Tuning a minibinder against a Megamimivirinae GTP-binding protein

The target is a GTP-binding protein from Megamimivirinae, possibly a single domain of it: MSHNIASTIRNYYPKLFVKETIQNDFKLPPEKYDGHIEYKRTLINCDNIKIEQYATQMKWRIFQRKKLRATYFIGVDDDGSIYGLDNNELFESFKCFIEIANKINASIIGVNVIQINNKIIIKTGVMKKKMENEYIDFEDNNNY

The starting minibinder is: NLTEEEKEAAEAKKFLEMLLKMIDESDLSESEKKEDSSYVKFGLKALKSGGMTPEAIIQFLMAMLSQ

Here is the predicted structure of the unmutated complex.
């Protein structure tokens, strides 16, 4: 029932939306112990203890490299298998993800919905916010 | 002077406010209007707090509204 709204978004922001449909039985590699990439099956039913644990984990992932940026795949098991999200899991997981990012003052910098067969996963990025009295060197010296 | 980031945020805010108006004026059921508006209002809060970039908010809204 939101077809008109979706068309409006796509028309107004055409560069943000590329078709990311993968037709084969795609599987991601198993999650590495180290590095900036984290897999989550879902992020639902997160109590305060889970939020704190995940915030610590997110901070650790962000500081794995000098860009201070981490990538999350939500809807993916640790072994790289595609779990997939339904609509409720998608919205609830994203709300929890934002709460986790806020806990460490990080900003969400991208949300890509990827369809793999009949399953949907989210690839999203987080980056440490700059504070007014805090300087972080992001290698943005490639300024255009 | 406004930075490019401030310009993008201002344009995104205007766009999200337009989406709210479109939803309200639509032929959707009251339940559907409430649900879709809640996603856009969530996006507006995220935009104001700076917890999501404008592009991330738009991508999120497409995912929620294109179901």
């Amino acid at each position: 029932m939101s077809h008109n709204i979706a068309s409006t978004i796509r028309n107004y922001y055409p560069k943000l939306f590329v078709k990311e449909t993968i037709q084969n039985d795609f599987k991601l590699p198993p999650e590495k112990y180290d590095g900036h990439i984290e897999y989550k099956r879902t992020l639902i039913n997160c109590d305060n203890i889970k939020i704190e644990q995940y915030a610590t984990q997110m901070k650790w992932r962000i500081f794995q490299r000098k860009k201070l940026r981490a990538t999350y795949f939500i809807g993916v098991d640790d072994d790289g298998s595609i779990y997939g999200l339904d609509n409720n899991e998608l919205f609830e997981s994203f709300k929890c993800f934002i709460e986790i990012a806020n806990k460490i003052n990080a900003s969400i910098i991208g949300v890509n919905v990827i369809q793999i067969n009949n399953k949907i996963i989210i690839k999203t990025g987080v980056m440490k916010k700059k504070m007014e009295n805090e300087y972080i060197d992001f290698e943005d010296n490639n300024n255009y | 002077n406004l930075t490019e980031e401030e310009k993008e945020a201002a344009e995104a805010k205007k766009f999200l406010e337009m989406l709210l108006k479109m939803i309200d004026e639509s032929d959707l059921s009251e339940s559907e209007k409430k649900e879709d508006s809640s996603y856009v209002k969530f996006g507006l809060k995220a935009l104001k707090s700076g917890g999501m970039t404008p592009e991330a908010i738009i991508q999120f809204l497409m995912a929620m509204l294109s179901q």

Every structure and binding effect described here is a computational prediction, not a measurement.

How is binding affected by I58V and L65P? Negatively, by prediction. In the binder's third helix, Ile58 rests against target Tyr13, Leu16 and Phe17, and Leu65 against target Ile5. The variant cannot be placed reliably. Valine has less reach and proline disrupts helices, so either could be responsible.

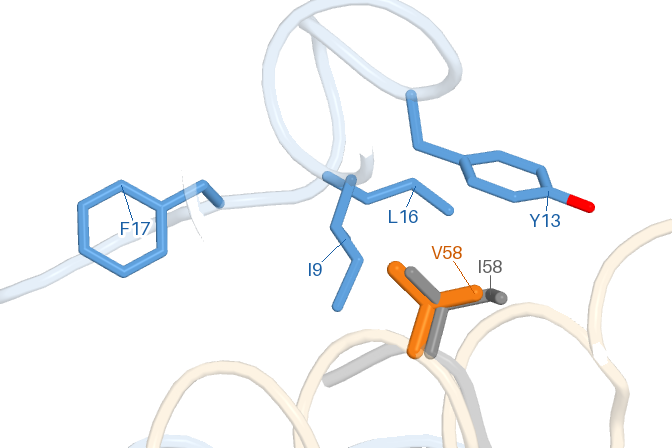
I58V beside target Tyr13, Leu16 and Phe17, with the old side chain gray, the new one orange and target residues blue. Only one of the repeated predictions is pictured each time, with dashes for its possible hydrogen bonds; some don't hold up in repeat predictions, and the text doesn't count them.

Does the D36E, T53D, Q59N and S66A variant hold the target more tightly? Seemingly not; its predicted grip loosens, and no clear binding arrangement emerges. Binder Gln59 originally hydrogen-bonds to target Asn112 and the Val111 backbone, which the shorter asparagine may miss. T53D also puts a charge where threonine meets the target's nonpolar Ile109.

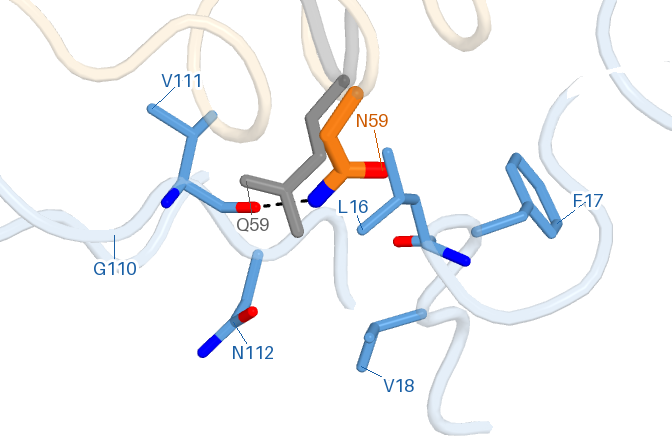
Q59N near target Gly110, Val111 and Asn112.

What's the verdict on Y39L, M52V, F60L and Q67D? Unfavourable, with weaker predicted binding. Binder Tyr39, Met52 and Phe60 together cover target Phe91, Phe94, Ile98 and Ile108, while binder Gln67 hydrogen-bonds to target Asn87. The new contacts are uncertain, but smaller side chains may underfill that hydrophobic patch.

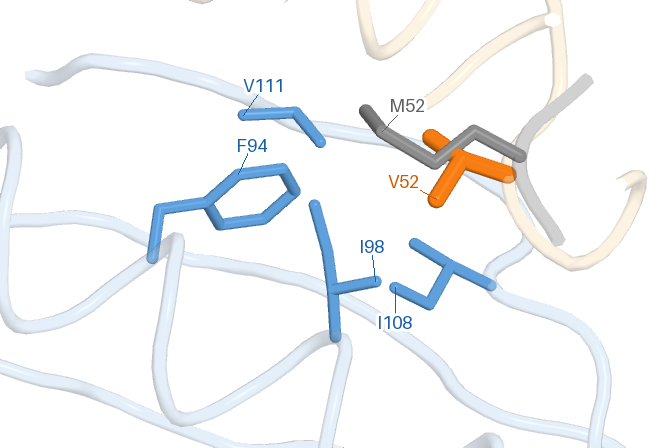
M52V among target Phe94, Ile98 and Ile108.

Is the M22E, L28F, S38D and Y39F variant worth synthesizing for tighter binding? Probably not; computed binding looks unchanged, so the starting design remains the current lead. Binder Glu22 keeps methionine's contacts with target Ile5 and Thr8 and adds a hydrogen bond to the latter. Binder Phe39 still meets target Phe91, suggesting the tyrosine hydroxyl is dispensable. Binder residue 28 shifts from target Met1 to Ser2.

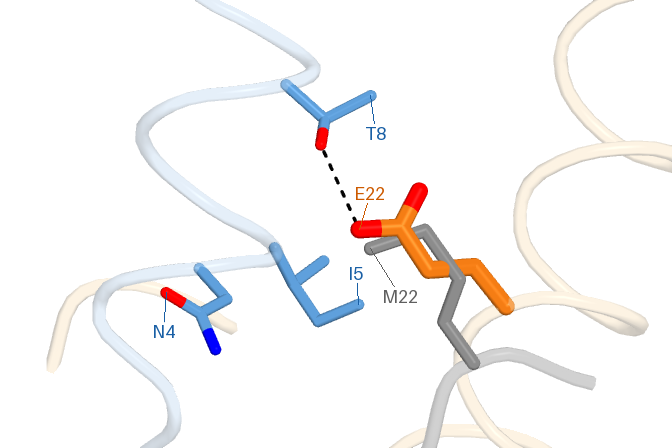
M22E beside target Asn4, Ile5 and Thr8.

How do F15L and M22N affect binding? They are predicted to weaken it. In the binder's first helix, Phe15 nestles among target Thr8, Ile9, Tyr12 and Tyr13, and Met22 lies on target Ile5 and Thr8. The variant finds no dependable fit, perhaps because both replacements offer less nonpolar surface.

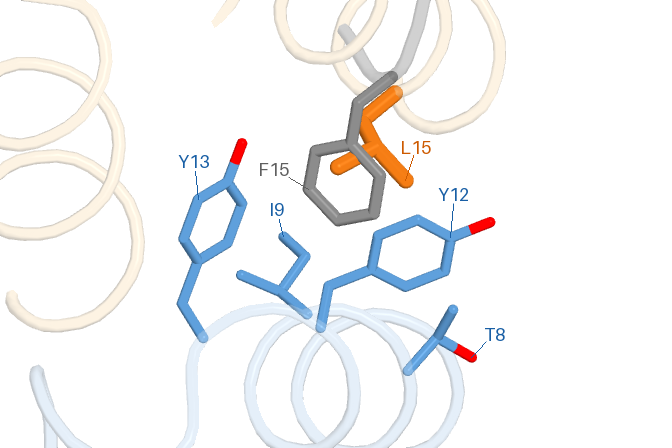
F15L among target Thr8, Ile9, Tyr12 and Tyr13.

Does the L19M, E32D, G51K and Q67G variant hold on more tightly? Apparently not; its modelled grip slackens and its placement is unclear. Binder Gly51 forms a backbone hydrogen bond with target Ile108, and lysine may fit poorly in that loop. Q67G also removes the side chain that bonds to target Asn87.

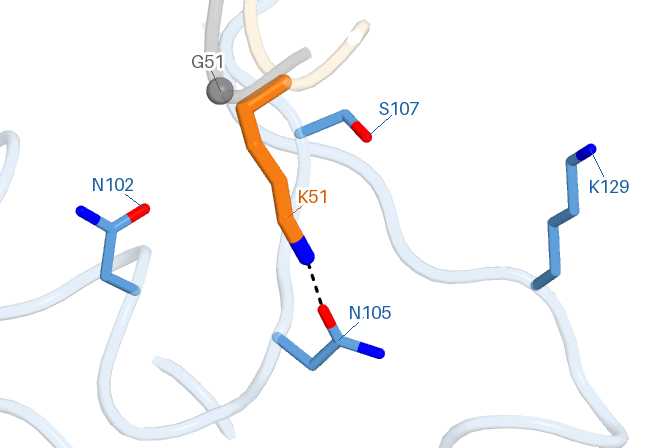
G51K near target Asn102, Ser107 and Lys129.

What's the verdict on A63G and L65M? Very favourable: predicted binding improves greatly, and this variant becomes the current lead. Binder Met65 keeps leucine's contact with target Ile5 and also reaches Ala6, possibly because its unbranched chain adapts to the helix surface. Binder residue 63 only grazes target Val113 before and after, and binder Gly50 loses its hydrogen bond to target Ser107. These modest shifts hardly explain so large a gain, and neither substitution can take sole credit.

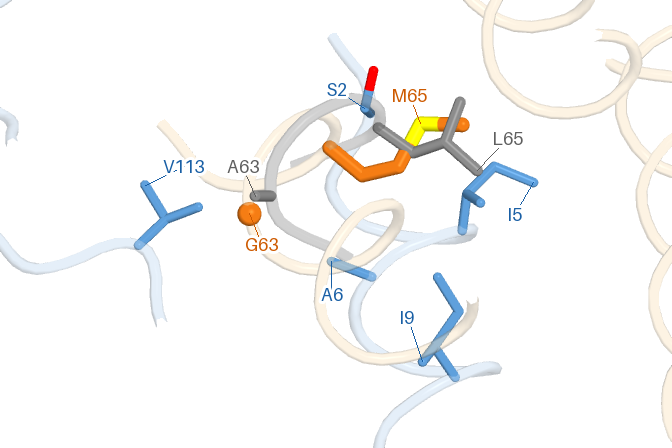
L65M and A63G with target Ile5, Ala6 and Val113.

Is M65W worth making for a tighter binder? No, it is expected to bind far worse. Binder Trp65 touches target Ile5 and Ile9 but gives up Ala6. Meanwhile binder Leu19, Met22 and Ala56 lose target Ile9, Ile5 and Ile109, respectively, although binder Phe60 gains target Leu90. The bulky ring seems to displace neighbouring packing.

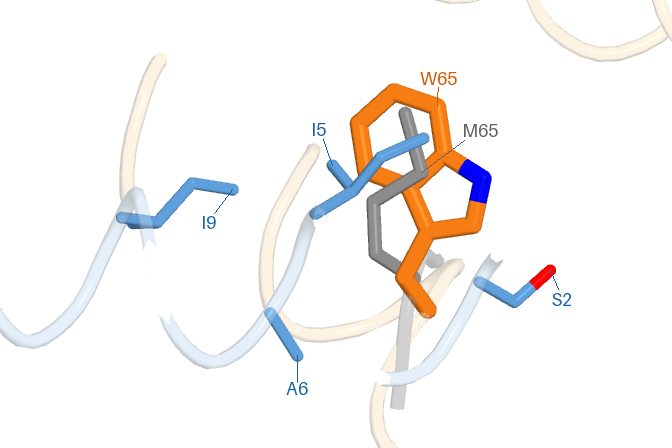
M65W beside target Ile5, Ala6 and Ile9.

How is binding affected by M18N, L19M, T53F and A56F? Very negatively, according to the prediction, which yields no trustworthy complex. Binder Ala56 sits against the target strand at Ile108, Ile109 and Gly110, and binder Thr53 bonds to that strand's backbone. Large rings could pry this close approach apart.

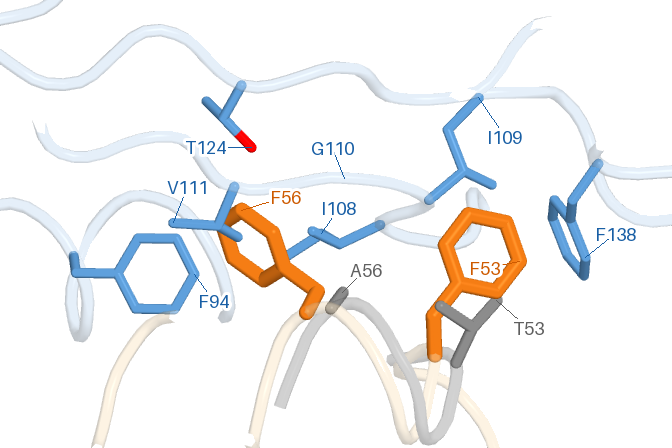
A56F and T53F, laid onto the earlier design's pose, near target Ile108, Ile109 and Gly110.

Does the F15Y and E32G variant grip more tightly? Seemingly not; its predicted hold is much weaker and its position uncertain. A hydroxyl on binder residue 15 may be hard to accommodate among target Ile9, Tyr12 and Tyr13. Binder Glu32 has no lasting target contact, but glycine could destabilize the binder's second helix.

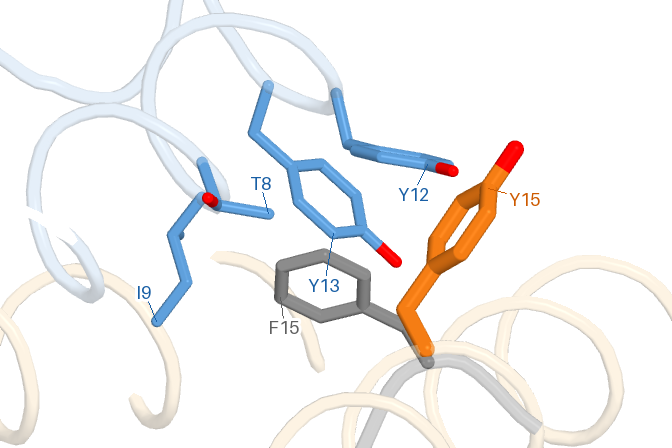
F15Y among target Thr8, Ile9, Tyr12 and Tyr13.

What's the verdict on I58R? Strongly unfavourable, with much weaker computed binding and no reliable docking. Here a single substitution is responsible. Binder Ile58 fits against target Tyr13, Leu16 and Phe17, a largely nonpolar site that probably cannot accommodate arginine's length and charge.

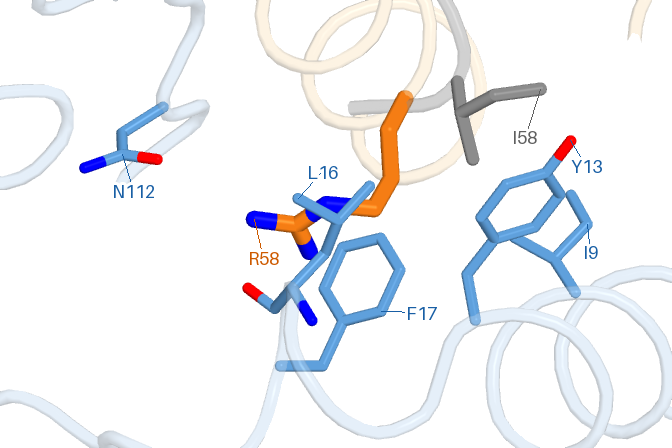
I58R, laid onto the earlier design's pose, beside target Tyr13, Leu16 and Phe17.

Is the L28I, F42L, T53D and I58E variant worth synthesizing for higher affinity? No, its predicted binding is far worse, leaving its contacts unresolved. Binder Phe42 spans target Phe91, Phe94, Lys95 and Ile98, which leucine may cover less fully. I58E again brings charge to a nonpolar site, a plausible cause, though not an isolated one.

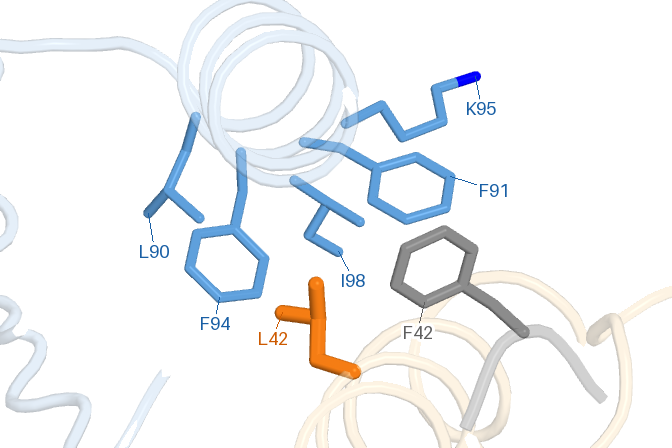
F42L, laid onto the earlier design's pose, near target Phe91, Phe94, Lys95 and Ile98.

How does G51S affect binding? Positively, in the model, and it joins the current lead. Binder Ser51 preserves the backbone hydrogen bond with target Ile108 and adds a hydrogen bond to target Asn102. Serine appears small enough for the loop while offering a hydroxyl to a polar neighbour.

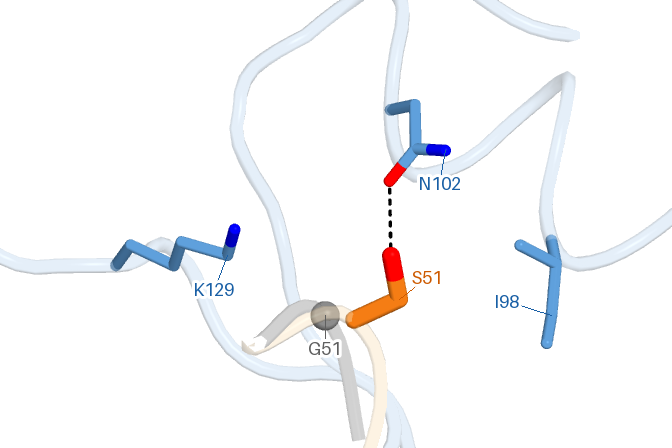
G51S near target Ile98, Asn102 and Lys129.

Does the A12V variant hold the target more tightly? Seemingly not; its predicted grip stays similar, and the current lead stands. Like alanine, binder Val12 only brushes target Tyr13. Elsewhere, binder Met62 trades target Ala6 and Arg10 for Tyr13 and Leu16, and binder Ile58 loses target Phe17.

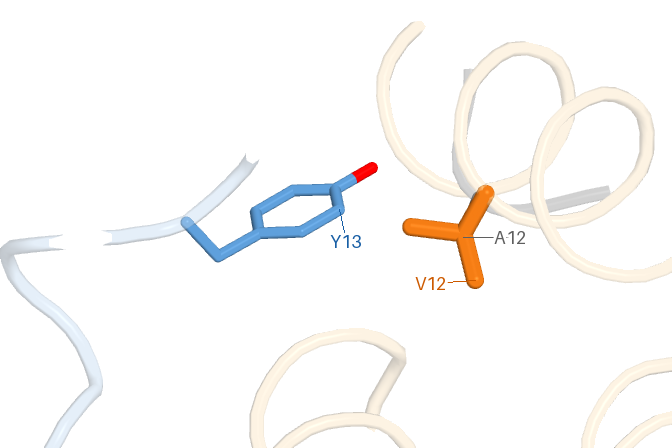
A12V beside target Tyr13.

What's the verdict on F15E, Y39F, F42V and G50S? Highly unfavourable: modelled binding falls sharply, with no convincing placement. F15E puts a charge where a ring meets target Ile9, Tyr12 and Tyr13, and F42V shrinks the cover over target Phe91 and Phe94. Both are likelier culprits than Y39F, which an earlier variant tolerates. G50S might also disturb a backbone hydrogen bond to target Lys129.

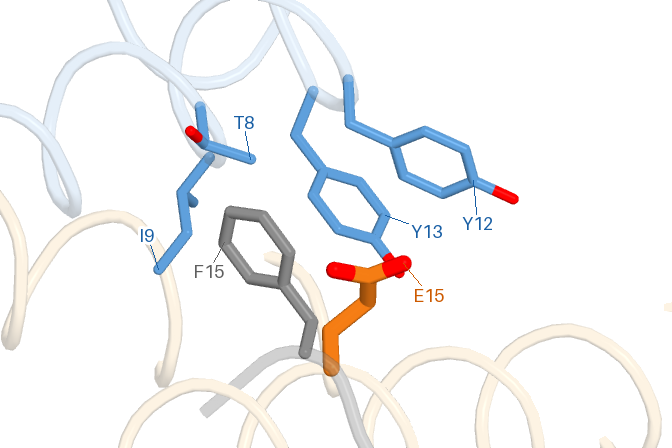
F15E among target Thr8, Ile9, Tyr12 and Tyr13.

Is the A12V, E35Q, I57V and M65T variant worth synthesizing for tighter binding? Yes, likely so; predicted binding improves, and all these substitutions are kept. Binder Met65 by now touches only target Ile5, whereas the compact Thr65 also meets Ala6. Binder Gln35 newly skims target Asn88, binder Val57 stays off the interface, and A12V alone is neutral. Binder Leu19 takes over from Met22 against target Ile5, and binder Ile58 loses target Phe17. The contacts single out no cause.

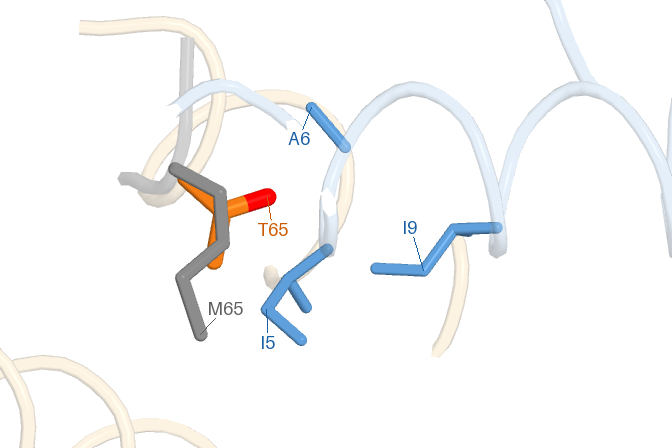
M65T beside target Ile5, Ala6 and Ile9.

The best design carries A12V, E35Q, G51S, I57V, A63G and L65T relative to the start, and is predicted to bind far better: NLTEEEKEAAEVKKFLEMLLKMIDESDLSESEKKQDSSYVKFGLKALKSGSMTPEAVIQFLMGMTSQ

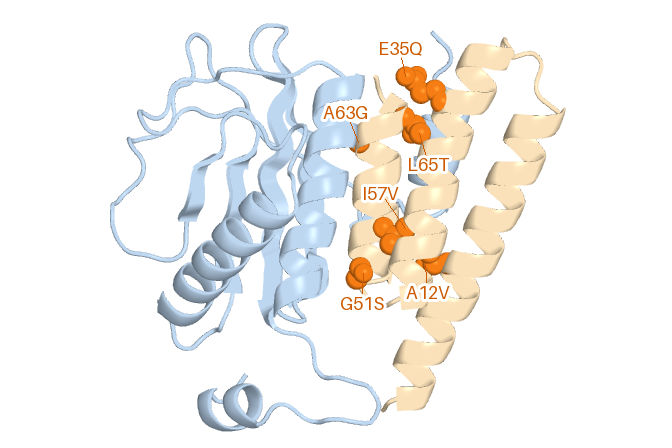
The whole final complex, with the target pale blue, the binder pale orange and side chains that differ from the start as orange spheres.

The predictions favour hydrophobic cover on both sides of a backbone pairing. On one side, the binder's aromatic Phe15 and aliphatic Leu19, Ile58 and Met62 cover the target surface around Ile9, Tyr13 and Leu16. On the other, binder Tyr39, Phe42, Met52, Phe60 and Met64 supply large, mostly nonpolar side chains around target Phe91, Phe94 and Ile98. Between them, binder Ser51 and Thr53 pair with the backbone of target Ile108, beside the binder's small Ala56. The serine also bonds to target Asn102, and the binder's long, polar Gln59 to the backbone of target Val111.

At binder position 65, the favoured designs carry methionine or threonine against target Ile5. The clearest things to avoid are tryptophan there and arginine at binder position 58. Less certainly, because those substitutions come in groups, the predictions also disfavour replacing binder Phe15 or Phe42, enlarging Ala56, shortening Gln59 or putting proline in the third helix.